# Designing a minibinder for a Rieske protein

The target is a Rieske (2Fe-2S) protein from a Planctomycetota bacterium.

Target sequence: MSSELQPDTESGTRWTPLVPLADLPTDGEGRTVELNGFRLAVFHLDGEVRVVDDECPHAGASLGAGICVSGEVTCPWHGWHFRLSDGENTDGLPERVAVYAARVSAEGIVEAVLG

Starting binder: QSVRRLAEVLSSMVRHVEAEGDSAERIIQAIERTFARVRAAGLSNYAEVAAVFERHFAELERKRARQ

The two are predicted to dock like this:
Amino acid sequence: MSSELQPDTESGTRWTPLVPLADLPTDGEGRTVELNGFRLAVFHLDGEVRVVDDECPHAGASLGAGICVSGEVTCPWHGWHFRLSDGENTDGLPERVAVYAARVSAEGIVEAVLG
Amino acid sequence: QSVRRLAEVLSSMVRHVEAEGDSAERIIQAIERTFARVRAAGLSNYAEVAAVFERHFAELERKRARQ
């Protein structure tokens, strides 16, 4: 509420707050976050945060409902695998997911560059 | 927790193999690759997940052989 947030805009980069880090599982489960017309899957694994589009490009399943193991998310519908660091399909297929630059603010909020 | 989510993902993939015959081979291979990742990562309770996966895999192979 008092966190009617202004994205941090320094030098033209706009960091959008998504979710407190403390609200993220660290066991490979993700969290789906919807805001500003985006549907995003957010992961916290191995001390890193990753933010990707939530919609799997195959059939539109939620990647936030999948499981991340060793930096790769498994889509819960057809088992496609995507590397969260760059969005590449690791099964040799050409489809990929968008990956967004992500950080954790000094206040412990996961932020991403969405635009 | 990760065991529960893994079991949910595995069960969802099995259901989709049954519904989408022309993708069954890819889904079977994806299940196999997911299991390999779980085992390599050393996740706690992976043996329980692996046993569930292997039963589902054997069942999927029988169904595929009859198609």
């Amino acid at each position: 509420m008092s966190s009617e947030l202004q994205p941090d805009t320094e030098s033209g980069t706009r960091w959008t707050p998504l979710v407190p880090l403390a609200d993220l599982p660290t066991d490979g489960e993700g969290r789906t976050v919807e805001l500003n017309g985006f549907r995003l899957a957010v992961f916290h694994l191995d001390g890193e945060v990753r933010v990707v589009d939530d919609e799997c490009p195959h059939a539109g399943a939620s990647l936030g409902a999948g499981i991340c193991v060793s930096g790769e998310v498994t889509c819960p519908w057809h088992g496609w695998h995507f590397r969260l660091s760059d969005g590449e399909n690791t099964d040799g297929l050409p489809e990929r997911v968008a990956v967004y630059a992500a950080r954790v603010s000094a206040e412990g909020i996961v932020e991403a560059v969405l635009g | 927790q990760s065991v529960r989510r893994l079991a949910e993902v595995l069960s969802s993939m099995v259901r989709h193999v049954e519904a989408e015959g022309d993708s069954a081979e890819r889904i079977i291979q994806a299940i196999e690759r997911t299991f390999a990742r779980v085992r390599a990562a050393g996740l706690s309770n992976y043996a329980e997940v692996a046993a569930v996966f292997e039963r589902h895999f054997a069942e999927l192979e029988r169904k595929r052989a009859r198609q």

Every structure and outcome here comes from computation, and no affinity has been measured.

## The two helices facing the target

Problem: The baseline is the best design so far, initially the starting binder. In your view, does T34->S help it stick in the prediction?

Solution: No, predicted binding worsens. T34, on the binder's second helix, hydrogen-bonds to target H81, and the mutant has no reliable placement. Serine keeps the hydroxyl and loses only a methyl group, so that contact does not explain the decline.

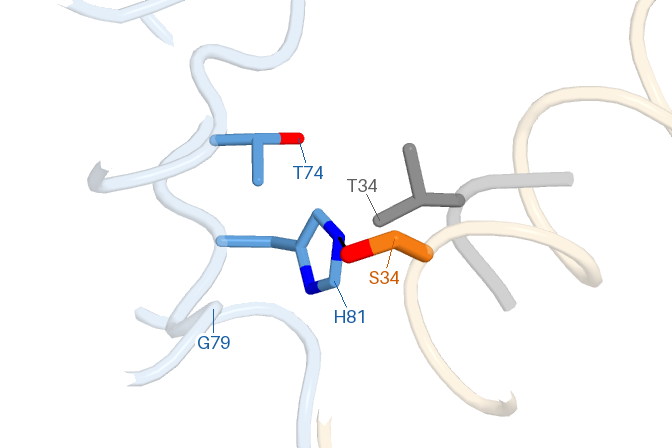
T34->S near target T74, G79 and H81, with the old side chain gray, the new one orange and target residues blue, as in all close-ups. Only one of the repeated predictions is pictured each time, with dashes for its possible hydrogen bonds; the text counts only contacts that most of the models share.

Problem: Make a call on Q1->H, V9->S and R37->N together: keep, cut or indifferent?

Solution: Cut; predicted binding is far worse, and the docking uncertain. Binder Q1 only grazes the target, but first-helix V9 nestles against target G66, I67 and P76. Second-helix R37 forms a salt bridge with target E72 and contacts H81 and T90. Losing a nonpolar surface and a long, positive side chain could both matter.

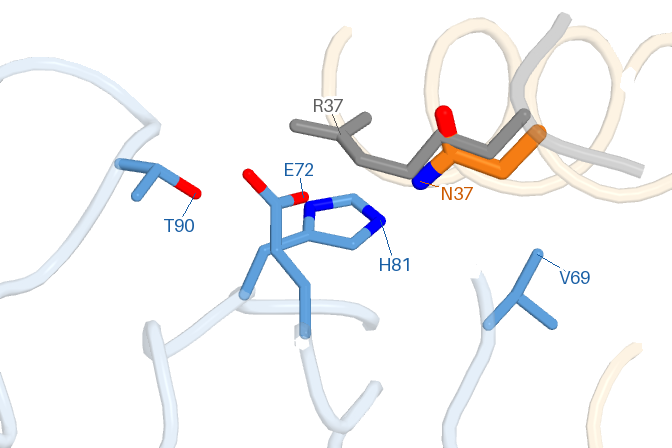
R37->N with target V69, E72, H81 and T90.

Problem: Would R5->V, V9->R and R33->Y be expected to raise or lower binding relative to the baseline?

Solution: Lower it sharply, with no dependable complex. First-helix R5 pairs with target E29 and hydrogen-bonds to the backbone of G64, A65 and G66, which valine's side chain cannot do. The mutant also puts a charge at the binder's nonpolar position 9 and removes second-helix R33's salt bridge to target D91. Their separate effects are unknown.

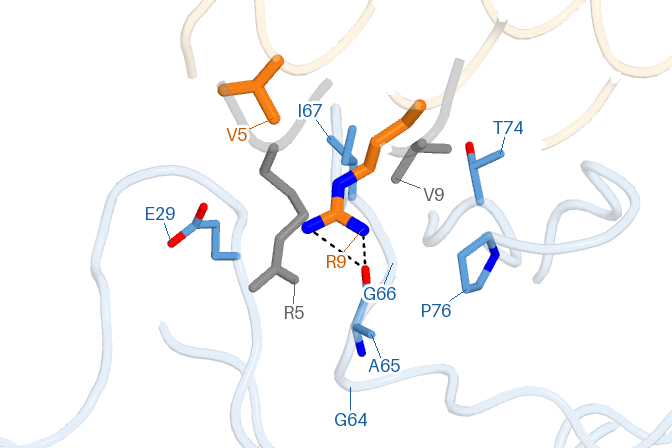
R5->V and V9->R near target E29, G64 to I67 and P76.

Problem: If the binder carried V9->P, R26->K and A30->D, would its modelled binding get stronger?

Solution: No, it would weaken greatly, leaving the pose in doubt. Proline may distort the first helix, while aspartate brings charge to where binder A30 rests against target G79. Binder R26 only brushes target L93, and lysine preserves its charge.

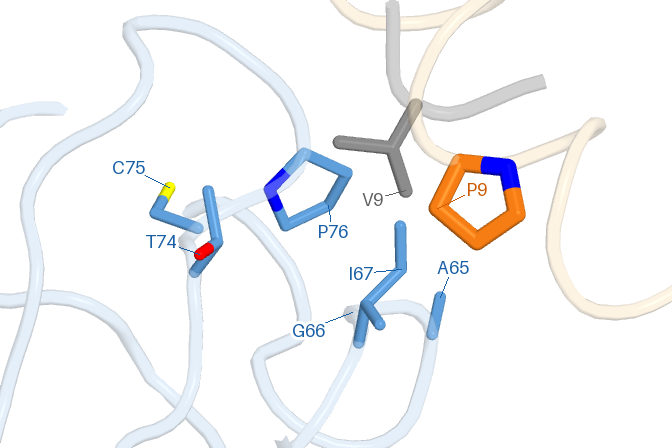
V9->P near target G66, I67 and P76.

Problem: Do you think A30->L alone improves the predicted hold?

Solution: No, it makes it worse, and the binder finds no convincing position. This second-helix alanine lies against target G79. A glycine lets a helix approach closely, so there may be no room for leucine.

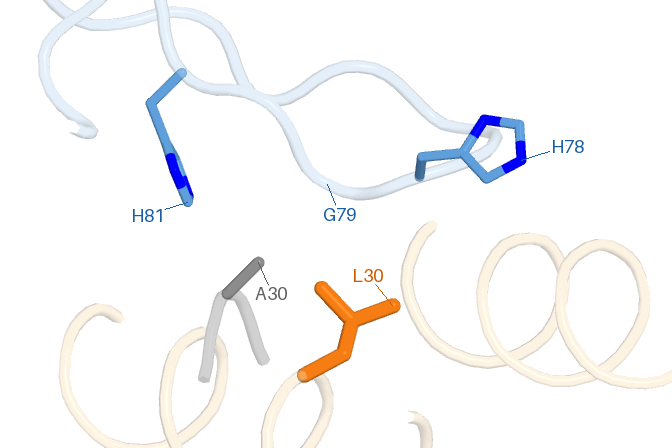
A30->L with target H78, G79 and H81.

Problem: What is your call on E20->N, R37->Y and A41->E?

Solution: Cut; computed binding falls steeply, without a trustworthy pose. First-helix E20 hydrogen-bonds to target H78, and the shorter asparagine may not reach. Tyrosine cannot replace R37's salt bridge to target E72. Binder A41, which skims target V69 and S70, also adds negative charge near that glutamate. Any of these could contribute.

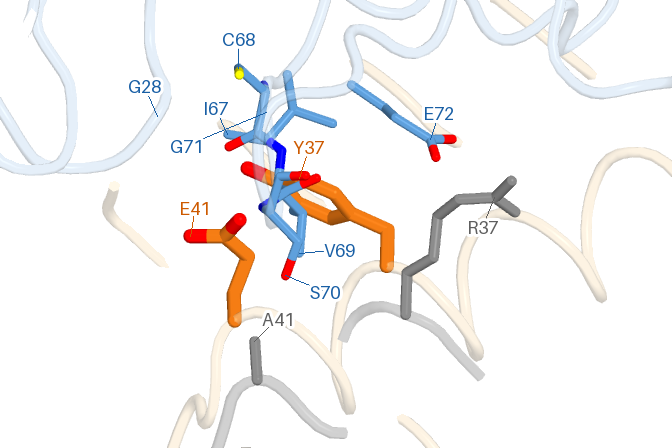
R37->Y and A41->E near target V69, S70 and E72, with the mutant laid onto the earlier design's pose.

Problem: Are L6->F, R26->Y and T34->W likely to raise or lower binding?

Solution: Lower it greatly, the prediction says, and the placement is unresolved. Binder L6 and R26 make only glancing contact, with target I67 and L93 respectively. Tryptophan removes the hydroxyl that bonds to target H81, and the new rings together may crowd the interface.

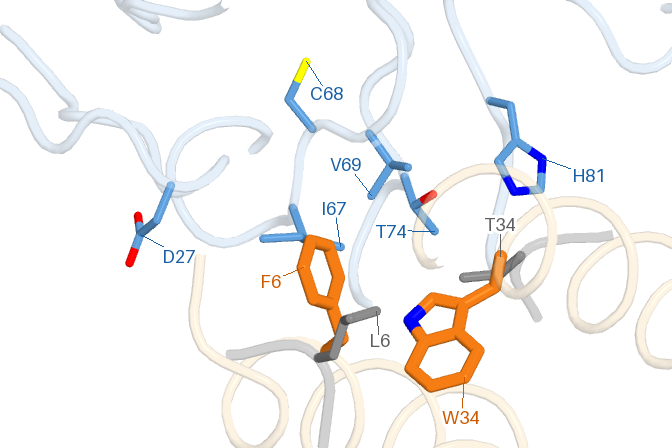
T34->W and L6->F near target I67, V69 and H81, with the mutant laid onto the earlier design's pose.

## Arginines and their surroundings

Problem: With R5->Y alone, would predicted binding strengthen?

Solution: No, it would weaken, and no clear binding mode emerges. Tyrosine offers bulk and a hydroxyl, but probably cannot match arginine's ability to pair with target E29 while donating hydrogen bonds to the G64 to G66 backbone.

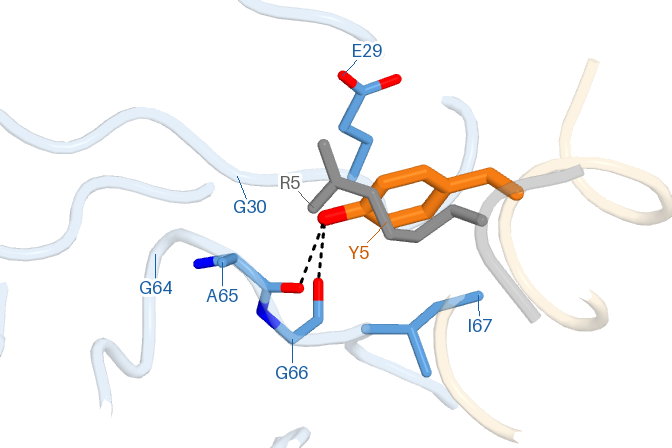
R5->Y with target E29 and G64 to I67.

Problem: How do you see R26->E: does the modelled binder stick better?

Solution: Yes, predicted binding improves, and this mutant becomes the baseline. The second-helix arginine only brushes target L93, and glutamate makes no lasting contact. Elsewhere, binder R37 gains a hydrogen bond to the backbone of target T90. The benefit may be indirect, through the helix's charge balance or seating.

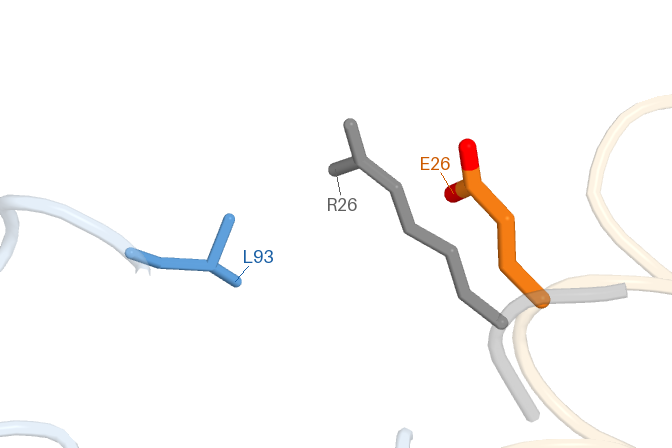
R26->E near target L93.

Problem: Keep, cut or indifferent on R4->N, A30->L and R33->A?

Solution: Cut; predicted binding is much worse, with no credible docking. Binder R4 has no persistent contact in this baseline. Leucine beside target G79 has already fared poorly alone, and alanine removes R33's salt bridge to target D91, though the loss cannot be apportioned.

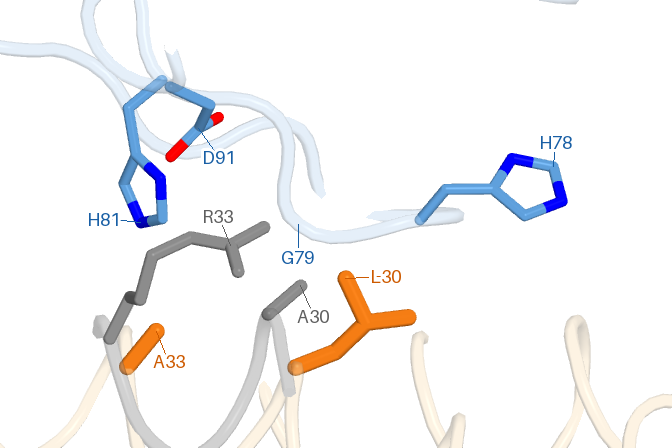
A30->L and R33->A with target H78, G79, H81 and D91.

## Contact positions and outlying sites

Problem: Should L6->T, S11->D and T34->S raise or lower the expected binding?

Solution: Raise it considerably, and all are carried into the baseline. Binder T6 grazes target I67 as leucine did, position 11 stays out of steady contact, and S34 retains the hydrogen bond to target H81. Binder Q1 now leans against target I67, while binder H16 loses its packing against target H78. These shifts do not clearly explain the gain, and no single change earns the credit. T34->S was unfavorable alone in the starting binder, so context appears to matter.

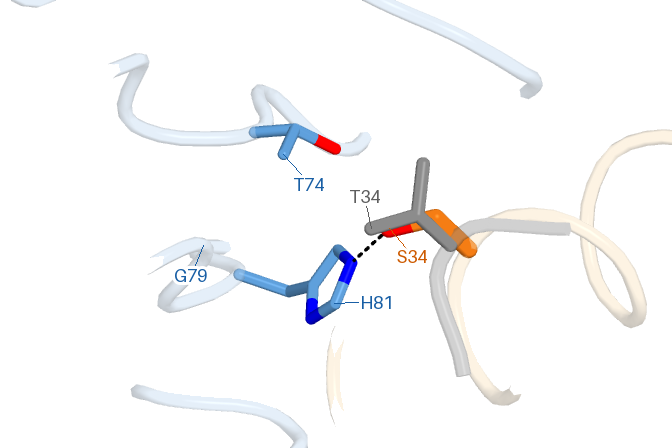
T34->S with target T74, G79 and H81.

Problem: Would a binder with S2->H, R5->E and I27->F bind more strongly in the model?

Solution: No, far more weakly, and its position is uncertain. Binder S2, in the opening loop, shares a backbone hydrogen bond with target D27, and second-helix I27 touches target H78. Both become bulkier. Glutamate at position 5 would also face target E29 with a like charge, a plausible source of repulsion.

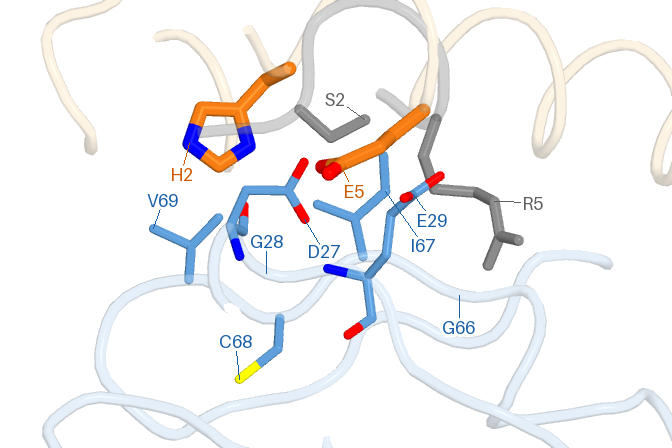
R5->E and S2->H near target D27, E29, G66 and I67.

Problem: What is your view of V17->G, E59->D and R66->Q: do they help predicted binding?

Solution: Yes, it improves, and they join the baseline. Position 17 is on the first helix and the others on the third; none holds a steady target contact before or after. Binder H16 gains a hydrogen bond to target W77, while binder I27 and A30 lose their contacts with target H78 and G79, and binder R33 its salt bridge to D91. The helices may settle differently, but the responsible change is unknown.

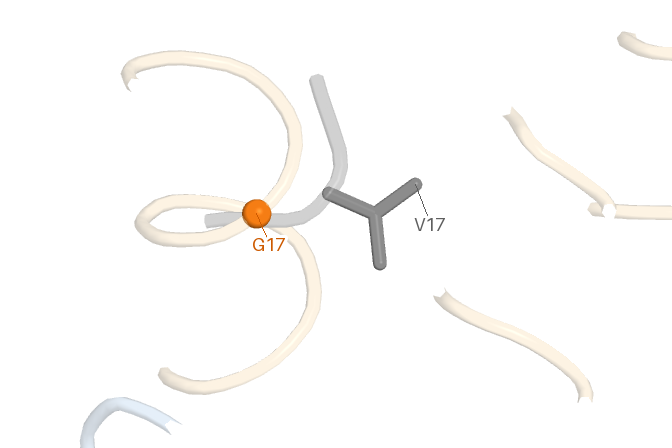
V17->G, with no target residue close enough to be drawn.

Problem: Would you keep or cut R37->T, or is it indifferent?

Solution: Cut; modelled binding is far worse. In this baseline, R37 bridges to target E72 and D91, lies against H81 and hydrogen-bonds to T90. Threonine manages a hydrogen bond to E72 and, along with binder V38, touches target V69, while binder Q1 loses contact with target I67. The new contacts apparently cannot replace arginine's charge and reach.

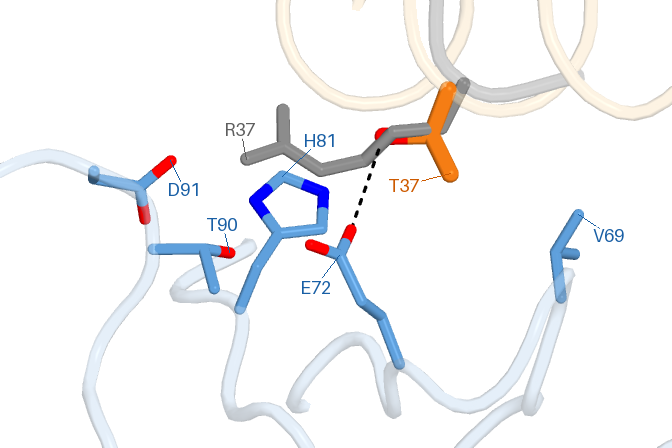
R37->T with target V69, E72, H81, T90 and D91.

## Around the target's P76 to H81 stretch

Problem: Against the baseline, would E20->D, S34->G and R37->E be predicted to raise or lower binding?

Solution: Lower it markedly, with no secure pose. Aspartate shortens the side chain reaching target H78, and glycine removes the hydroxyl bonding to target H81. Glutamate at position 37 would face the acidic target E72 and D91, probably turning attraction into repulsion.

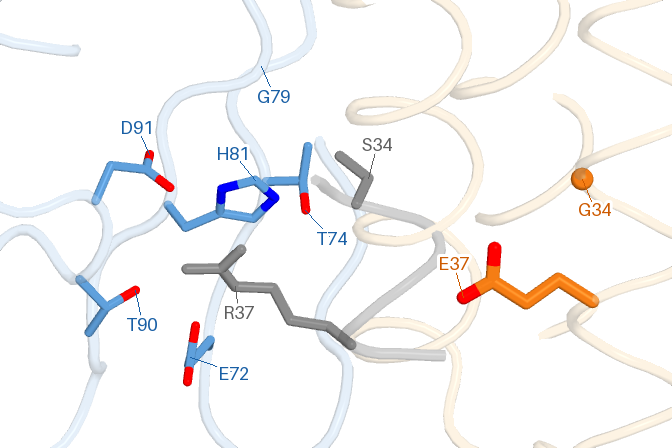
R37->E and S34->G near target E72, H81 and D91, with the mutant laid onto the earlier design's pose.

Problem: If the first helix carried M13->A, H16->K and E20->Y, would computed binding strengthen?

Solution: No, it would weaken greatly, and the arrangement becomes unreliable. Binder M13 covers target G79, H16 lies against and hydrogen-bonds to target W77, and E20 engages target H78. Replacing them together probably spoils the fit along this loop.

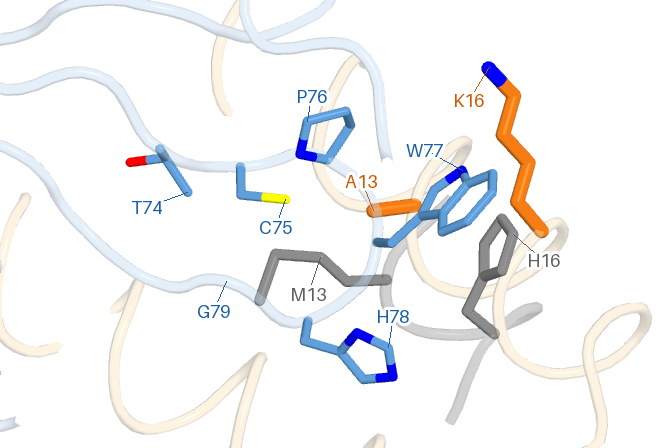
M13->A and H16->K near target P76 to G79.

Problem: Do V9->H, S12->V and H16->I strike you as improving the predicted grip?

Solution: No, it becomes far worse, with no settled pose. Histidine puts a polar ring against target I67 and P76. Meanwhile, the nonpolar replacements cannot make S12's side-chain hydrogen bond to the target's P76 backbone or H16's to W77. The mutant may mismatch both kinds of site.

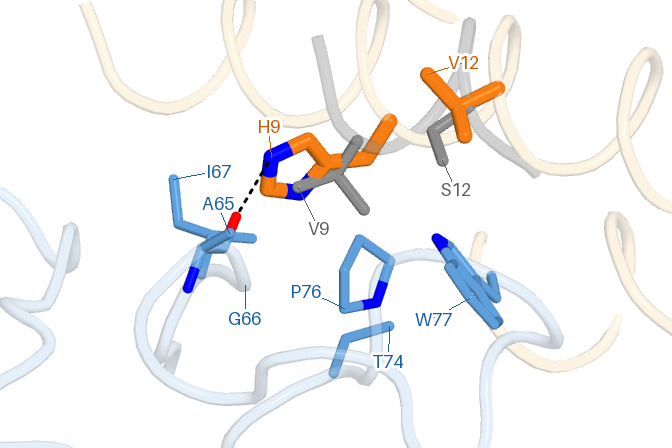
V9->H and S12->V near target I67, P76 and W77.

Problem: What is the call on R33->Y alone?

Solution: Cut; predicted binding drops steeply. In this baseline, R33 only skims target H81 and D91, and tyrosine still skims H81. Such light contacts do not explain the loss, although a positive charge near D91 may help even without a salt bridge.

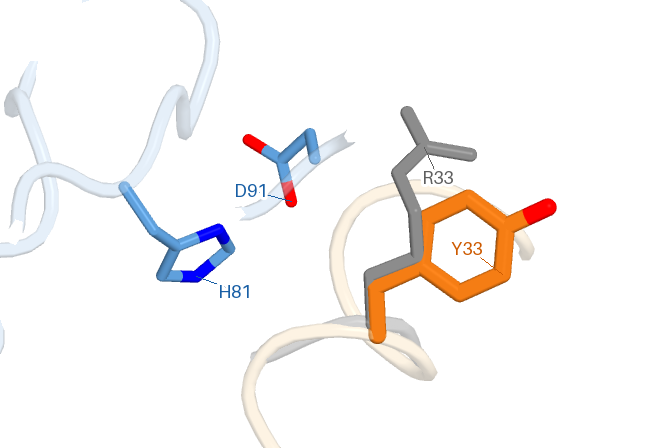
R33->Y with target H81 and D91.

Problem: Would you expect T6->K, V9->I and M13->I to raise or lower binding?

Solution: Lower it greatly, according to the prediction. Binder K6 reaches target V69, I9 keeps valine's partners, and I13 touches target H78 and G79 but lacks M13's backbone hydrogen bond to P76. Binder H16, A30 and R33 gain contacts with target H78, yet Q1 and S2 lose their hold on target I67, C68 and D27. The binder may shift toward H78 at the expense of its opening loop.

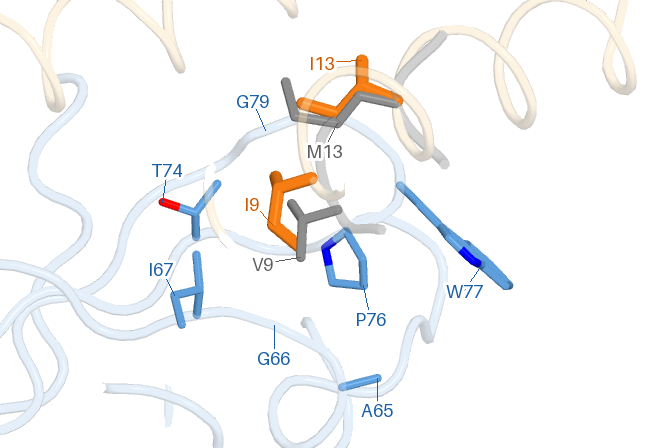
V9->I and M13->I near target G66, I67, P76 and G79.

## What the target wants

The best design carries L6->T, S11->D, V17->G, R26->E, T34->S, E59->D and R66->Q. Its predicted interface is confident and far better than the starting one.

Final binder: QSVRRTAEVLDSMVRHGEAEGDSAEEIIQAIERSFARVRAAGLSNYAEVAAVFERHFADLERKRAQQ

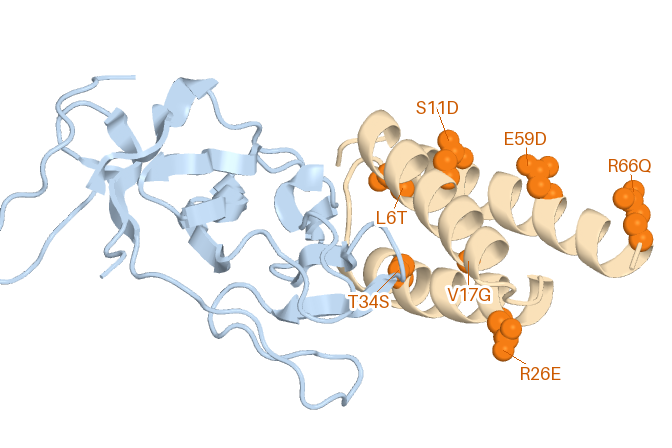
The whole final complex, with the target pale blue, the binder pale orange and side chains that differ from the start as orange spheres.

The predictions favor long, positive side chains at binder positions 5 and 37. R5 meets target E29 and the G64 to G66 backbone, and R37 meets target E72, D91, H81 and T90. Single changes support both, and also favor keeping R33 over tyrosine.

Between these anchors, the favored design sets a compact, nonpolar V9 against target G66, I67 and P76, and M13 against G79. Binder S12, H16, E20 and S34 supply hydrogen bonds to target P76, W77, H78 and H81 respectively, while binder Q1 and S2 hold target C68, D27 and E29. These preferences are less certain, since they rest mostly on combined changes.

The predictions argue against removing or reversing the anchoring charges, adding bulk at position 30, or trading the hydrogen-bonding side chains for nonpolar ones. The gains come mostly from changes with little direct target contact, so the favored approach preserves the central contacts and varies the residues around them.